Designing a nanobody against the epoxyqueuosine reductase QueH

The target was QueH from Candidatus Komeilibacteria, and the site was a mostly helical surface edged by loops, mixing hydrophobic patches with polar and charged side chains.

Target sequence: MVKNQEKMLLHTCCAPCAIFVVQQLVEHYDLTIFFYNPNIQPDQEYQKRKAEVVNWAQKINIKIVESDYDVASWQQIINGHEDDHEGGGRCSLCFQLRLSKTAEYAQQHNYDIFTTTMSISPHKNAVVLNGIGEQASKEWQIKYLPADWKKQDGFKKAVVLSKEANFYRQDYCGCLYSLQESKSRRTLKEKYEII

Starting nanobody (VHH): QVQLQESGGGLVQAGGSLRLSCKASGIDSSHITMTWYRQAPGKERELVALIFIEDRTYTVDSVKGRFTISRDNVQNTVYLEMNNLKPEDTAVYYCNAFVFRPFQAYWGQGTQVTVSS

Folding the sequences together gives this model.
């Protein structure tokens, strides 16, 4: 009897964001991690976060796809939105790009369903992420799993798991414009807690 | 040749109401997410409301209960109904649409809303 597990492509922003989410999904899906984050800058930060996800995926024996670091496409999409508040227009465009690429890859490579780790973050609105994911699902004709990974203390659990795994402690979402905005004491404290 | 044209802005007293319209041409607004943004002088552009496919909506907390986004599929037009307006709502309001195949964003030129006390 063939196992009835759908092939899932999981957009993954970083290892701390993913560790709890993968635990929720791995027993229900044939899971592949999809690393596509052209928003992460500078390149040194991108390479550091990517290497951590790759190494972790290998340790837990989960397939990973490393997509292109197409910063130019990201810059073009967010042009004119450099000064937008975090969680506003720039971030919405960033979500649109990353979820569209995930849905495209999933359709082209015969995945059954896609989702994202992004809703684990207290700074990322799950309603907006899921609405974008559903549009991408319709346009690419690939199923989307809506989720709010923050619920039922999911963010807190992700922080605990990240500390136990000794992951790199991130202090901004990865976008240089969000780093400039996050100079406030409260914003920095929240980002340290994500790590 | 996709165009988004905002209208319905103007001067209104605090506590008053306005209805903004975003007329789409060259694109079917009923199959995409349509978004309202605003930008006050000297401030960052901010999200106000979205209407997703199947007409589910999201409105940011600062205007929740006062602003309603809606869509008329026959007229290919998205609305922002703004009630109980406050001076803090003074801004240029922008309409946005986004498609994924191919990946493209579209913006209107904006409409000014001014709320006086």
């Amino acid at each position: 009897m063939v196992k009835n597990q759908e092939k899932m492509l999981l957009h993954t922003c970083c290892a701390p964001c993913a560790i709890f989410v993968v635990q929720q999904l791995v027993e229900h899906y044939d899971l592949t991690i999809f690393f596509y984050n052209p928003n992460i800058q500078p390149d040194q930060e991108y390479q550091k976060r990517k290497a951590e996800v790759v190494n972790w995926a290998q340790k837990i024996n989960i397939k990973i796809v490393e997509s292109d670091y197409d910063v130019a496409s990201w810059q073009q999409i967010i042009n004119g939105h450099e000064d937008d508040h975090e969680g506003g227009g720039r971030c919405s465009l960033c979500f649109q790009l990353r979820l569209s690429k995930t849905a495209e890859y999933a359709q082209q490579h015969n995945y059954d369903i896609f989702t994202t780790t992004m809703s684990i973050s207290p700074h990322k609105n799950a309603v907006v992420l899921n609405g974008i994911g559903e549009q991408a699902s319709k346009e690419w004709q690939i199923k989307y799993l809506p989720a709010d990974w923050k619920k039922q203390d999911g963010f807190k659990k992700a922080v605990v798991l990240s500390k136990e795994a000794n992951f790199y402690r991130q202090d901004y979402c990865g976008c240089l414009y969000s780093l400039q905005e996050s100079k406030s004491r409260r914003t920095l404290k929240e980002k340290y807690e994500i790590i | 040749q996709v165009q988004l044209q905002e209208s319905g802005g103007g001067l209104v007293q605090a506590g008053g109401s306005l209805r903004l319209s975003c007329k789409a041409s060259g694109i079917d607004s009923s199959h995409i997410t349509m978004t309202w943004y605003r930008q006050a002088p000297g401030k960052e552009r901010e999200l106000v409301a979205l209407i997703f496919i199947e007409d589910r909506t999201y409105t940011v907390d600062s205007v929740k209960g006062r602003f309603t986004i809606s869509r008329d599929n026959v007229q290919n037009t998205v609305y922002l109904e703004m009630n109980n307006l406050k001076p803090e709502d003074t801004a240029v309001y922008y309409c946005n649409a986004f498609v994924f195949r191919p990946f493209q964003a579209y913006w209107g030129q904006g409409t000014q809303v001014t709320v006086s006390s």

Numbering runs sequentially along each chain and does not follow an antibody scheme. Structures and outcomes were computed, not measured, with each ranking reflecting how favorable a variant's interface was predicted to be. Every variant was made from the current lead and compared with it, beginning with the starting nanobody.

1. T33S, F100R and F103L together ranked far worse. The variant could not be placed reliably, so its contacts were unknown. Originally, T33 hydrogen-bonded to target Q135, while the CDR3 rings F100 and F103 covered a target surface including I77, L97, S100 and I132. Losing both rings and introducing a charge there may have been costly, but the mutations were not separated.

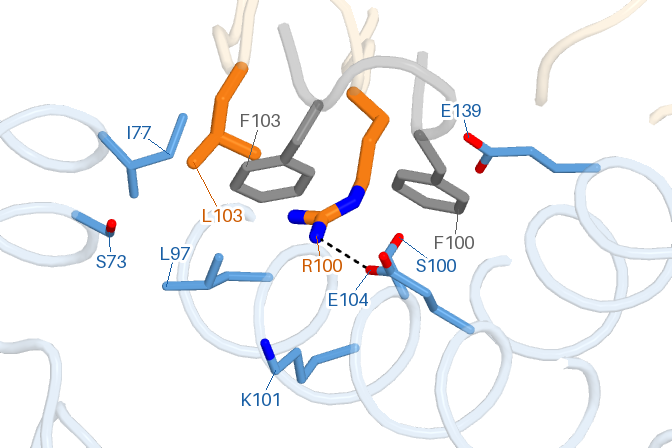
F100R and F103L, with old side chains in gray, new ones in orange, and target residues including I77, L97, S100 and E139 in blue. Throughout, dashed lines are the polar contacts of just the one model drawn; the discussion ignores those that don't recur across predictions.

2. I53Y, F98L and V99L came out far behind, again without a dependable pose. In the current lead, I53 of CDR2 lay against target E134, Q135 and K138, F98 of CDR3 rested on target L93 and Q96, and V99 only grazed the surface. Crowding at 53 or reduced packing at 98 could have been responsible.

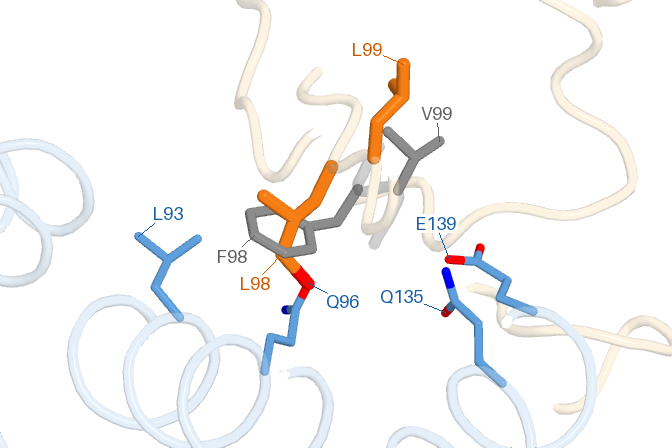
F98L and V99L beside target L93, Q96, Q135 and E139.

3. R101D alone ranked far worse. This CDR3 arginine had hydrogen-bonded with target E139 and leaned on target W140. Aspartate kept only the tryptophan contact, and binder F98 also lost touch with target L93. A carboxylate next to E139 probably added repulsion to the loss of hydrogen bonding.

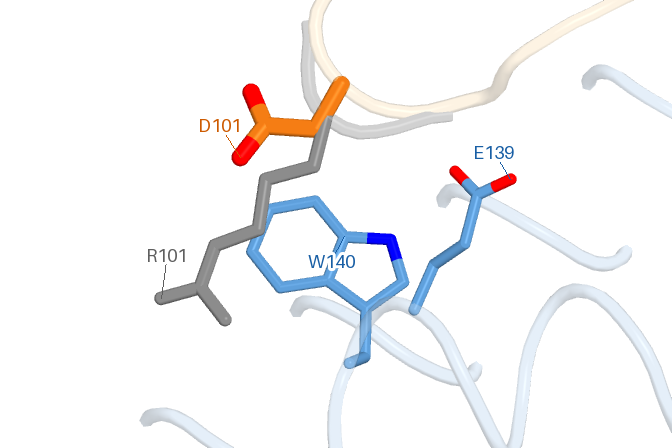
R101D with target E139 and W140.

4. T33V came out ahead in the prediction and became the current lead. This CDR1 position kept its backbone hydrogen bond to target Q135 and traded the side-chain hydrogen bond for packing against the same residue. Valine has nearly threonine's shape, with a methyl replacing the hydroxyl, so a small nonpolar group apparently suited the spot better.

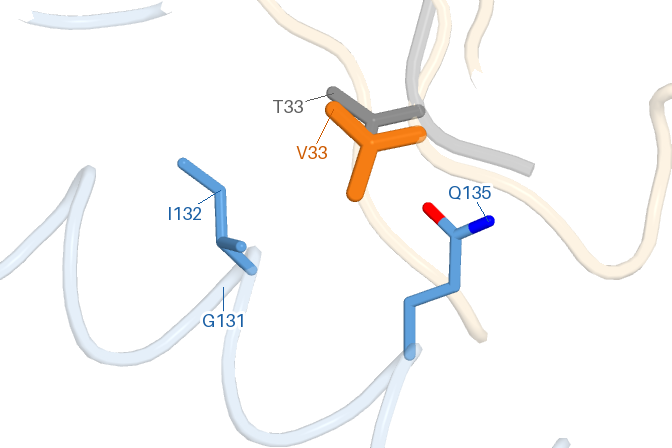
T33V near target G131, I132 and Q135.

5. With Y58F and R101S, the design fell far behind. The CDR2 ring at 58 still lay on target V127 and V128, but without its hydroxyl it could not hydrogen-bond to target N125. The short S101 gave up the bond to target E139 and the packing on W140, and binder F100 slipped off target I132. Either mutation could have driven the drop.

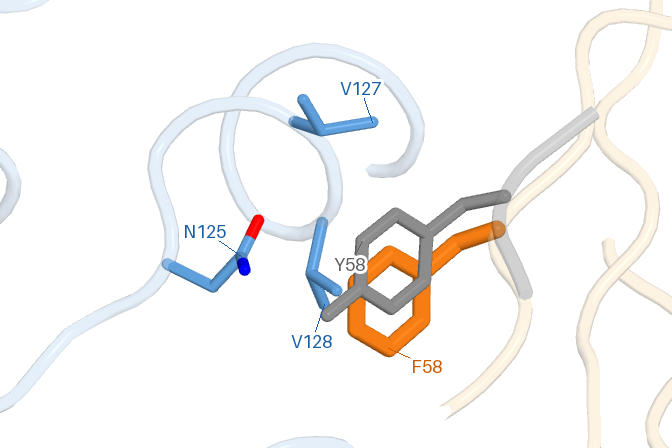
Y58F alongside target N125, V127 and V128.

6. F52A with V99N ranked far worse. In CDR2, F52 had covered target V127, V128 and G131, whereas alanine scarcely reached G131. Position 99 stayed peripheral. Binder R101 gained a salt bridge to target E139, but F100 lost its hydrogen bond there and its contact with target I132. Glycine leaves room on a helix surface, and removing the ring likely left that space unfilled.

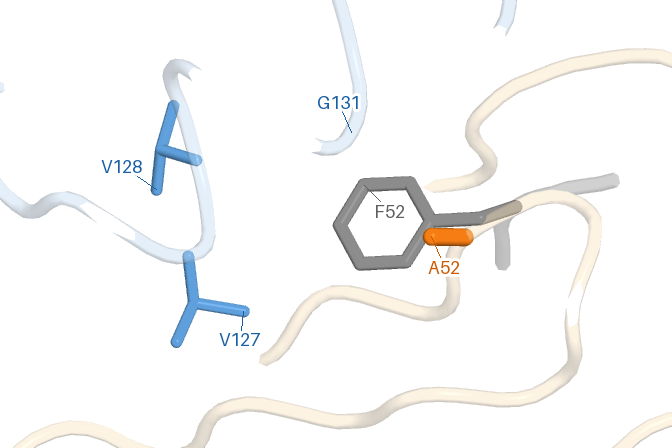
F52A opposite target V127, V128 and G131.

7. Y58T and F98K came out far behind, and no trustworthy complex was predicted. Y58 had spanned target N125, V127 and V128, while F98 sat against target I77, L93 and Q96. Threonine has less reach than tyrosine, and lysine would bring a charge into a largely nonpolar patch, so both were plausible causes.

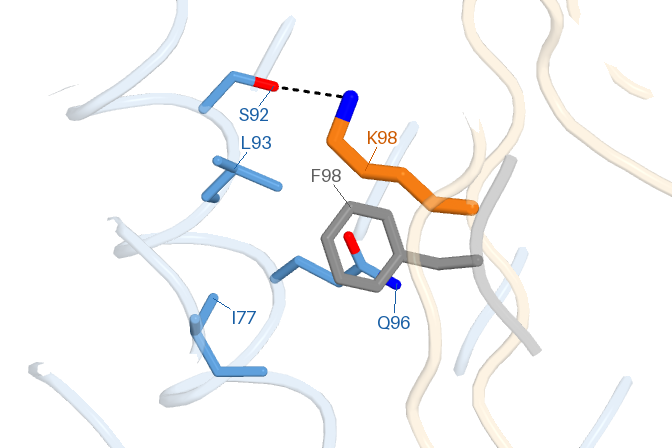
F98K with target I77, S92, L93 and Q96.

8. H31T plus F103H ranked better, and both were carried forward. In CDR1, position 31 exchanged its contacts with target K138 for a backbone hydrogen bond to target Q135, while V33 lost its own. Histidine at 103 left target I77 and Q96, stayed on L97, reached K101 and hydrogen-bonded to S100. A polar side chain may have suited that edge, although the gain belonged to the pair and other contacts shifted too.

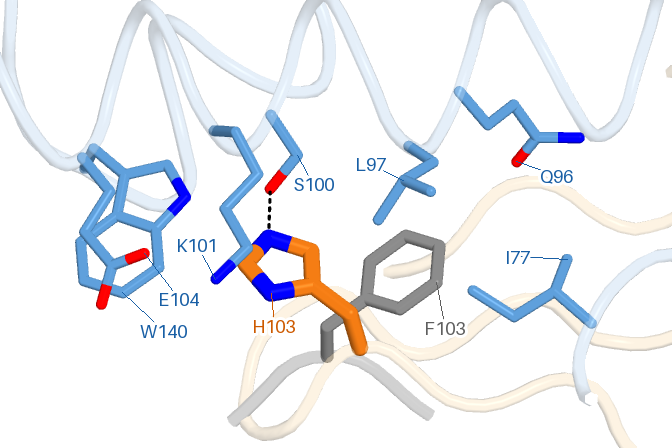
F103H among target residues including L97, S100, K101 and E104.

9. I32A, H103R and A105V came out ahead, making this variant the current lead. R103 kept the hydrogen bond to target S100 and added a salt bridge with E104, which may have offset the nearby positive charge of target K101. V105 rested on target I77, which alanine had only brushed, and position 32 remained marginal. The backbone bond to target Q135 passed from binder T31 to S30. No single mutation could be credited.

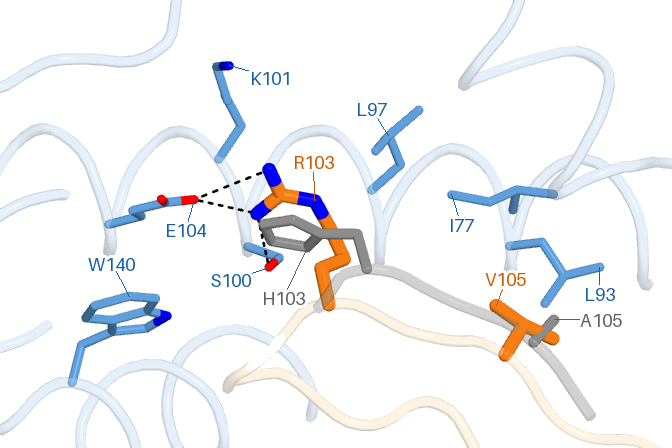
H103R and A105V with target residues including I77, S100, K101 and E104.

10. F98G combined with R101Y ranked worse. F98 had been lying across target I77, Q96, L97 and S100, and glycine retained only a faint contact with Q96. Y101 still met target W140 but lost the hydrogen bond to the E139 backbone. New packing by binder R103 and V105 apparently did not make up the difference.

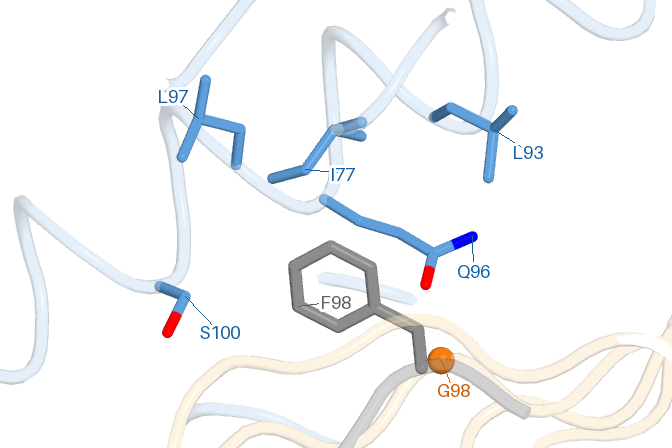
F98G facing target I77, L93, Q96, L97 and S100.

11. F98I by itself put the design far behind. Isoleucine held on to target Q96 but not I77, L97 or S100, and binder R103 lost its hydrogen bond to S100. Hydrophobicity alone therefore seemed insufficient to replace the broad, flat ring. The contacts did not clearly explain why this fared worse than the preceding glycine variant.

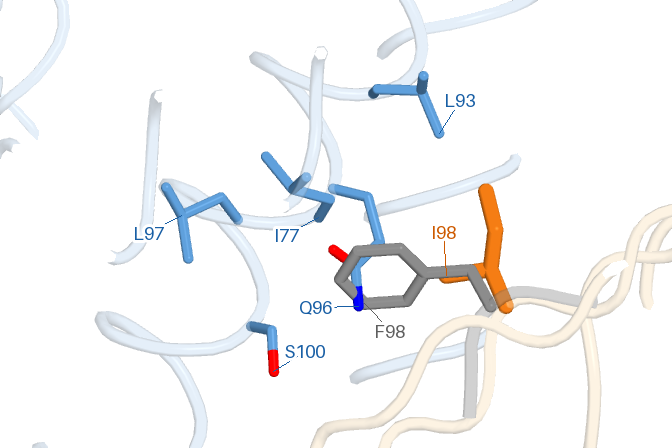
F98I next to target I77, L93, Q96, L97 and S100.

12. F52S and Y58I ranked far worse, leaving the nanobody's placement uncertain. In the current lead, F52 covered target G131 and I132, and Y58 covered target N125, V127 and V128. Removing both rings probably stripped away much of the CDR2 packing along this helix.

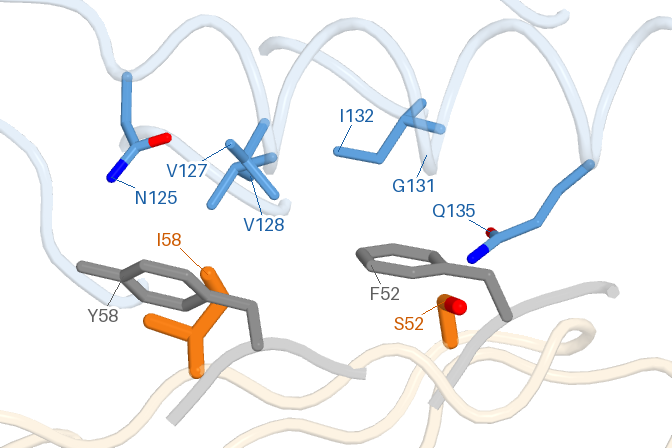
F52S and Y58I with target residues including N125, V128, G131 and I132.

13. R56N left the ranking essentially unchanged and was not kept. This CDR2 arginine had formed a salt bridge with target E134 in the starting design, but by now hardly touched it. Asparagine made no lasting target contact, suggesting there was little left to lose here.

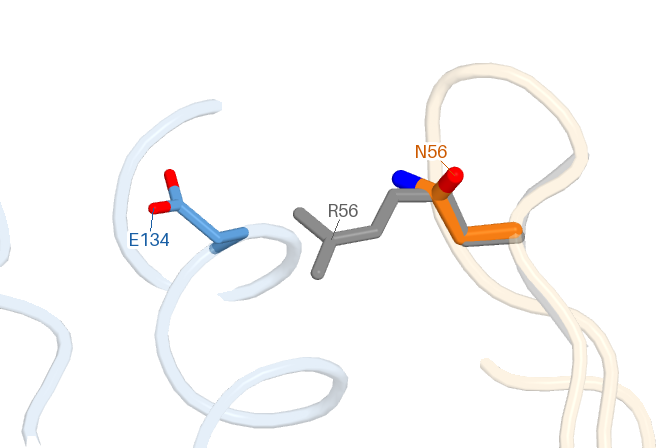
R56N and target E134.

14. V33L with F98Y came out far behind in the prediction. L33 kept target Q96 but moved from Q135 to I132. Y98 hydrogen-bonded to target S100 and the Q96 backbone, yet no longer lay on I77 or L97. Binder S30 and R103 also lost their hydrogen bonds. The new polar contacts seemed not to repay those losses, though the bulkier leucine could have shared the blame.

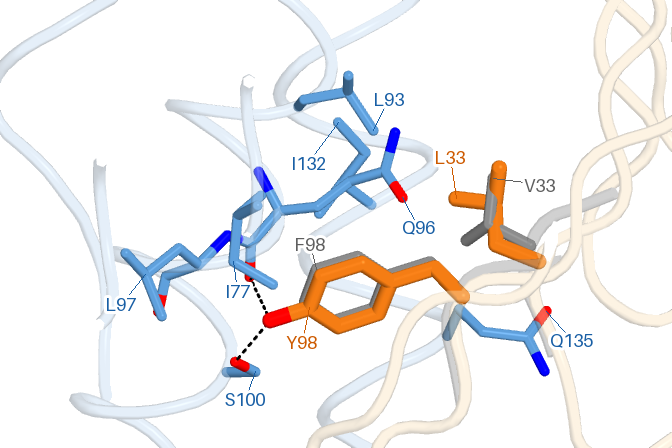
V33L and F98Y amid target residues including Q96, S100, I132 and Q135.

15. The variant carrying F52V and R56L ranked far worse. Valine still touched target G131 but no longer reached I132, and L56 only skimmed G131. Since position 56 had tolerated asparagine, the missing ring at 52 was the likelier cause, although neither mutation was tested alone.

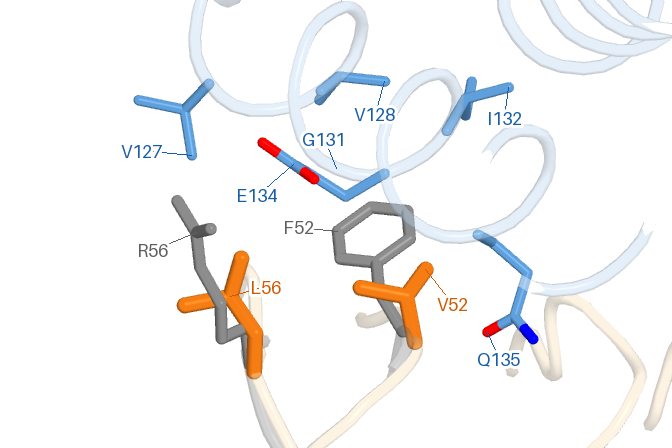
F52V and R56L near target residues including G131, I132 and E134.

16. T31G, V33I and F98H fell far behind. G31 lost the packing on target E139, while I33 added contact with target I132. H98 hydrogen-bonded to target Q96 but gave up I77, L97 and S100, and binder S30 and R103 again lost their hydrogen bonds. A smaller, more polar ring probably covered this patch poorly, though its effect was not isolated.

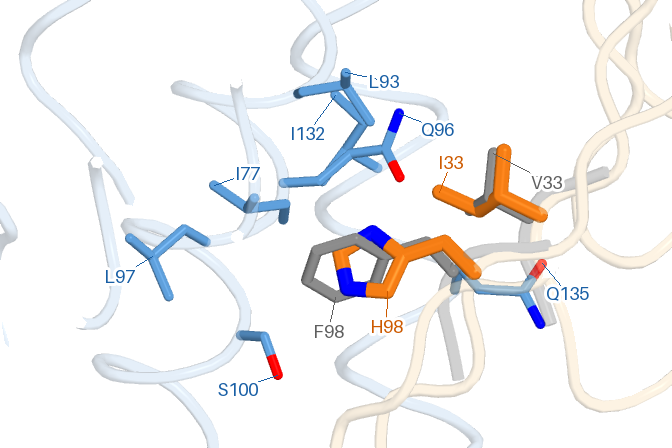
V33I and F98H with target residues including I77, Q96, L97 and I132.

The best design overall was variant 9, which carried H31T, I32A, T33V, F103R and A105V. It ranked far better than the start, and its interface was predicted with confidence.

Final sequence: QVQLQESGGGLVQAGGSLRLSCKASGIDSSTAVMTWYRQAPGKERELVALIFIEDRTYTVDSVKGRFTISRDNVQNTVYLEMNNLKPEDTAVYYCNAFVFRPRQVYWGQGTQVTVSS

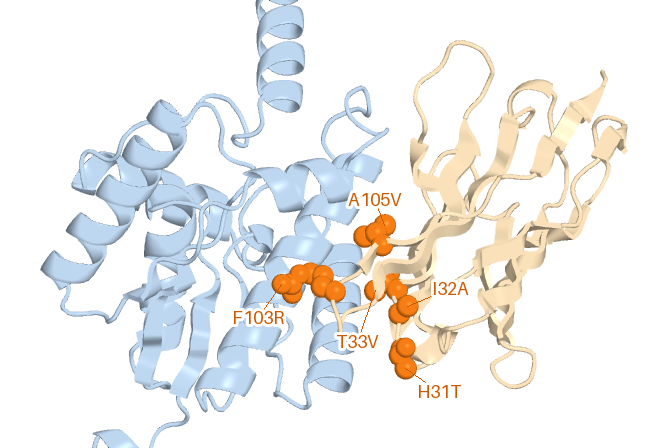
The whole final complex, with the target in pale blue, the binder in pale orange and the side chains that differ from the start as orange spheres.

For this target, the predictions favored an aromatic core with polar contacts at its rim. Binder position 98 did best as phenylalanine, spanning target I77, Q96, L97 and S100. F52 over target G131 and I132, Y58 over V127 and V128, and F100 against A136 and E139 also looked worth keeping, although they were changed only in combinations. At the rim, the favored binder residues were R101 beside target E139 and W140, R103 reaching S100 and E104, and V105 on I77, with the last two supported only as part of a group. Position 33 preferred a compact valine against target Q135, while 56 tolerated asparagine.

The clearest things to avoid, by these predictions, were aspartate at 101 and isoleucine at 98. More broadly, every variant that replaced F98, shrank F52 or Y58, or enlarged V33 came out behind, even when it gained new hydrogen bonds.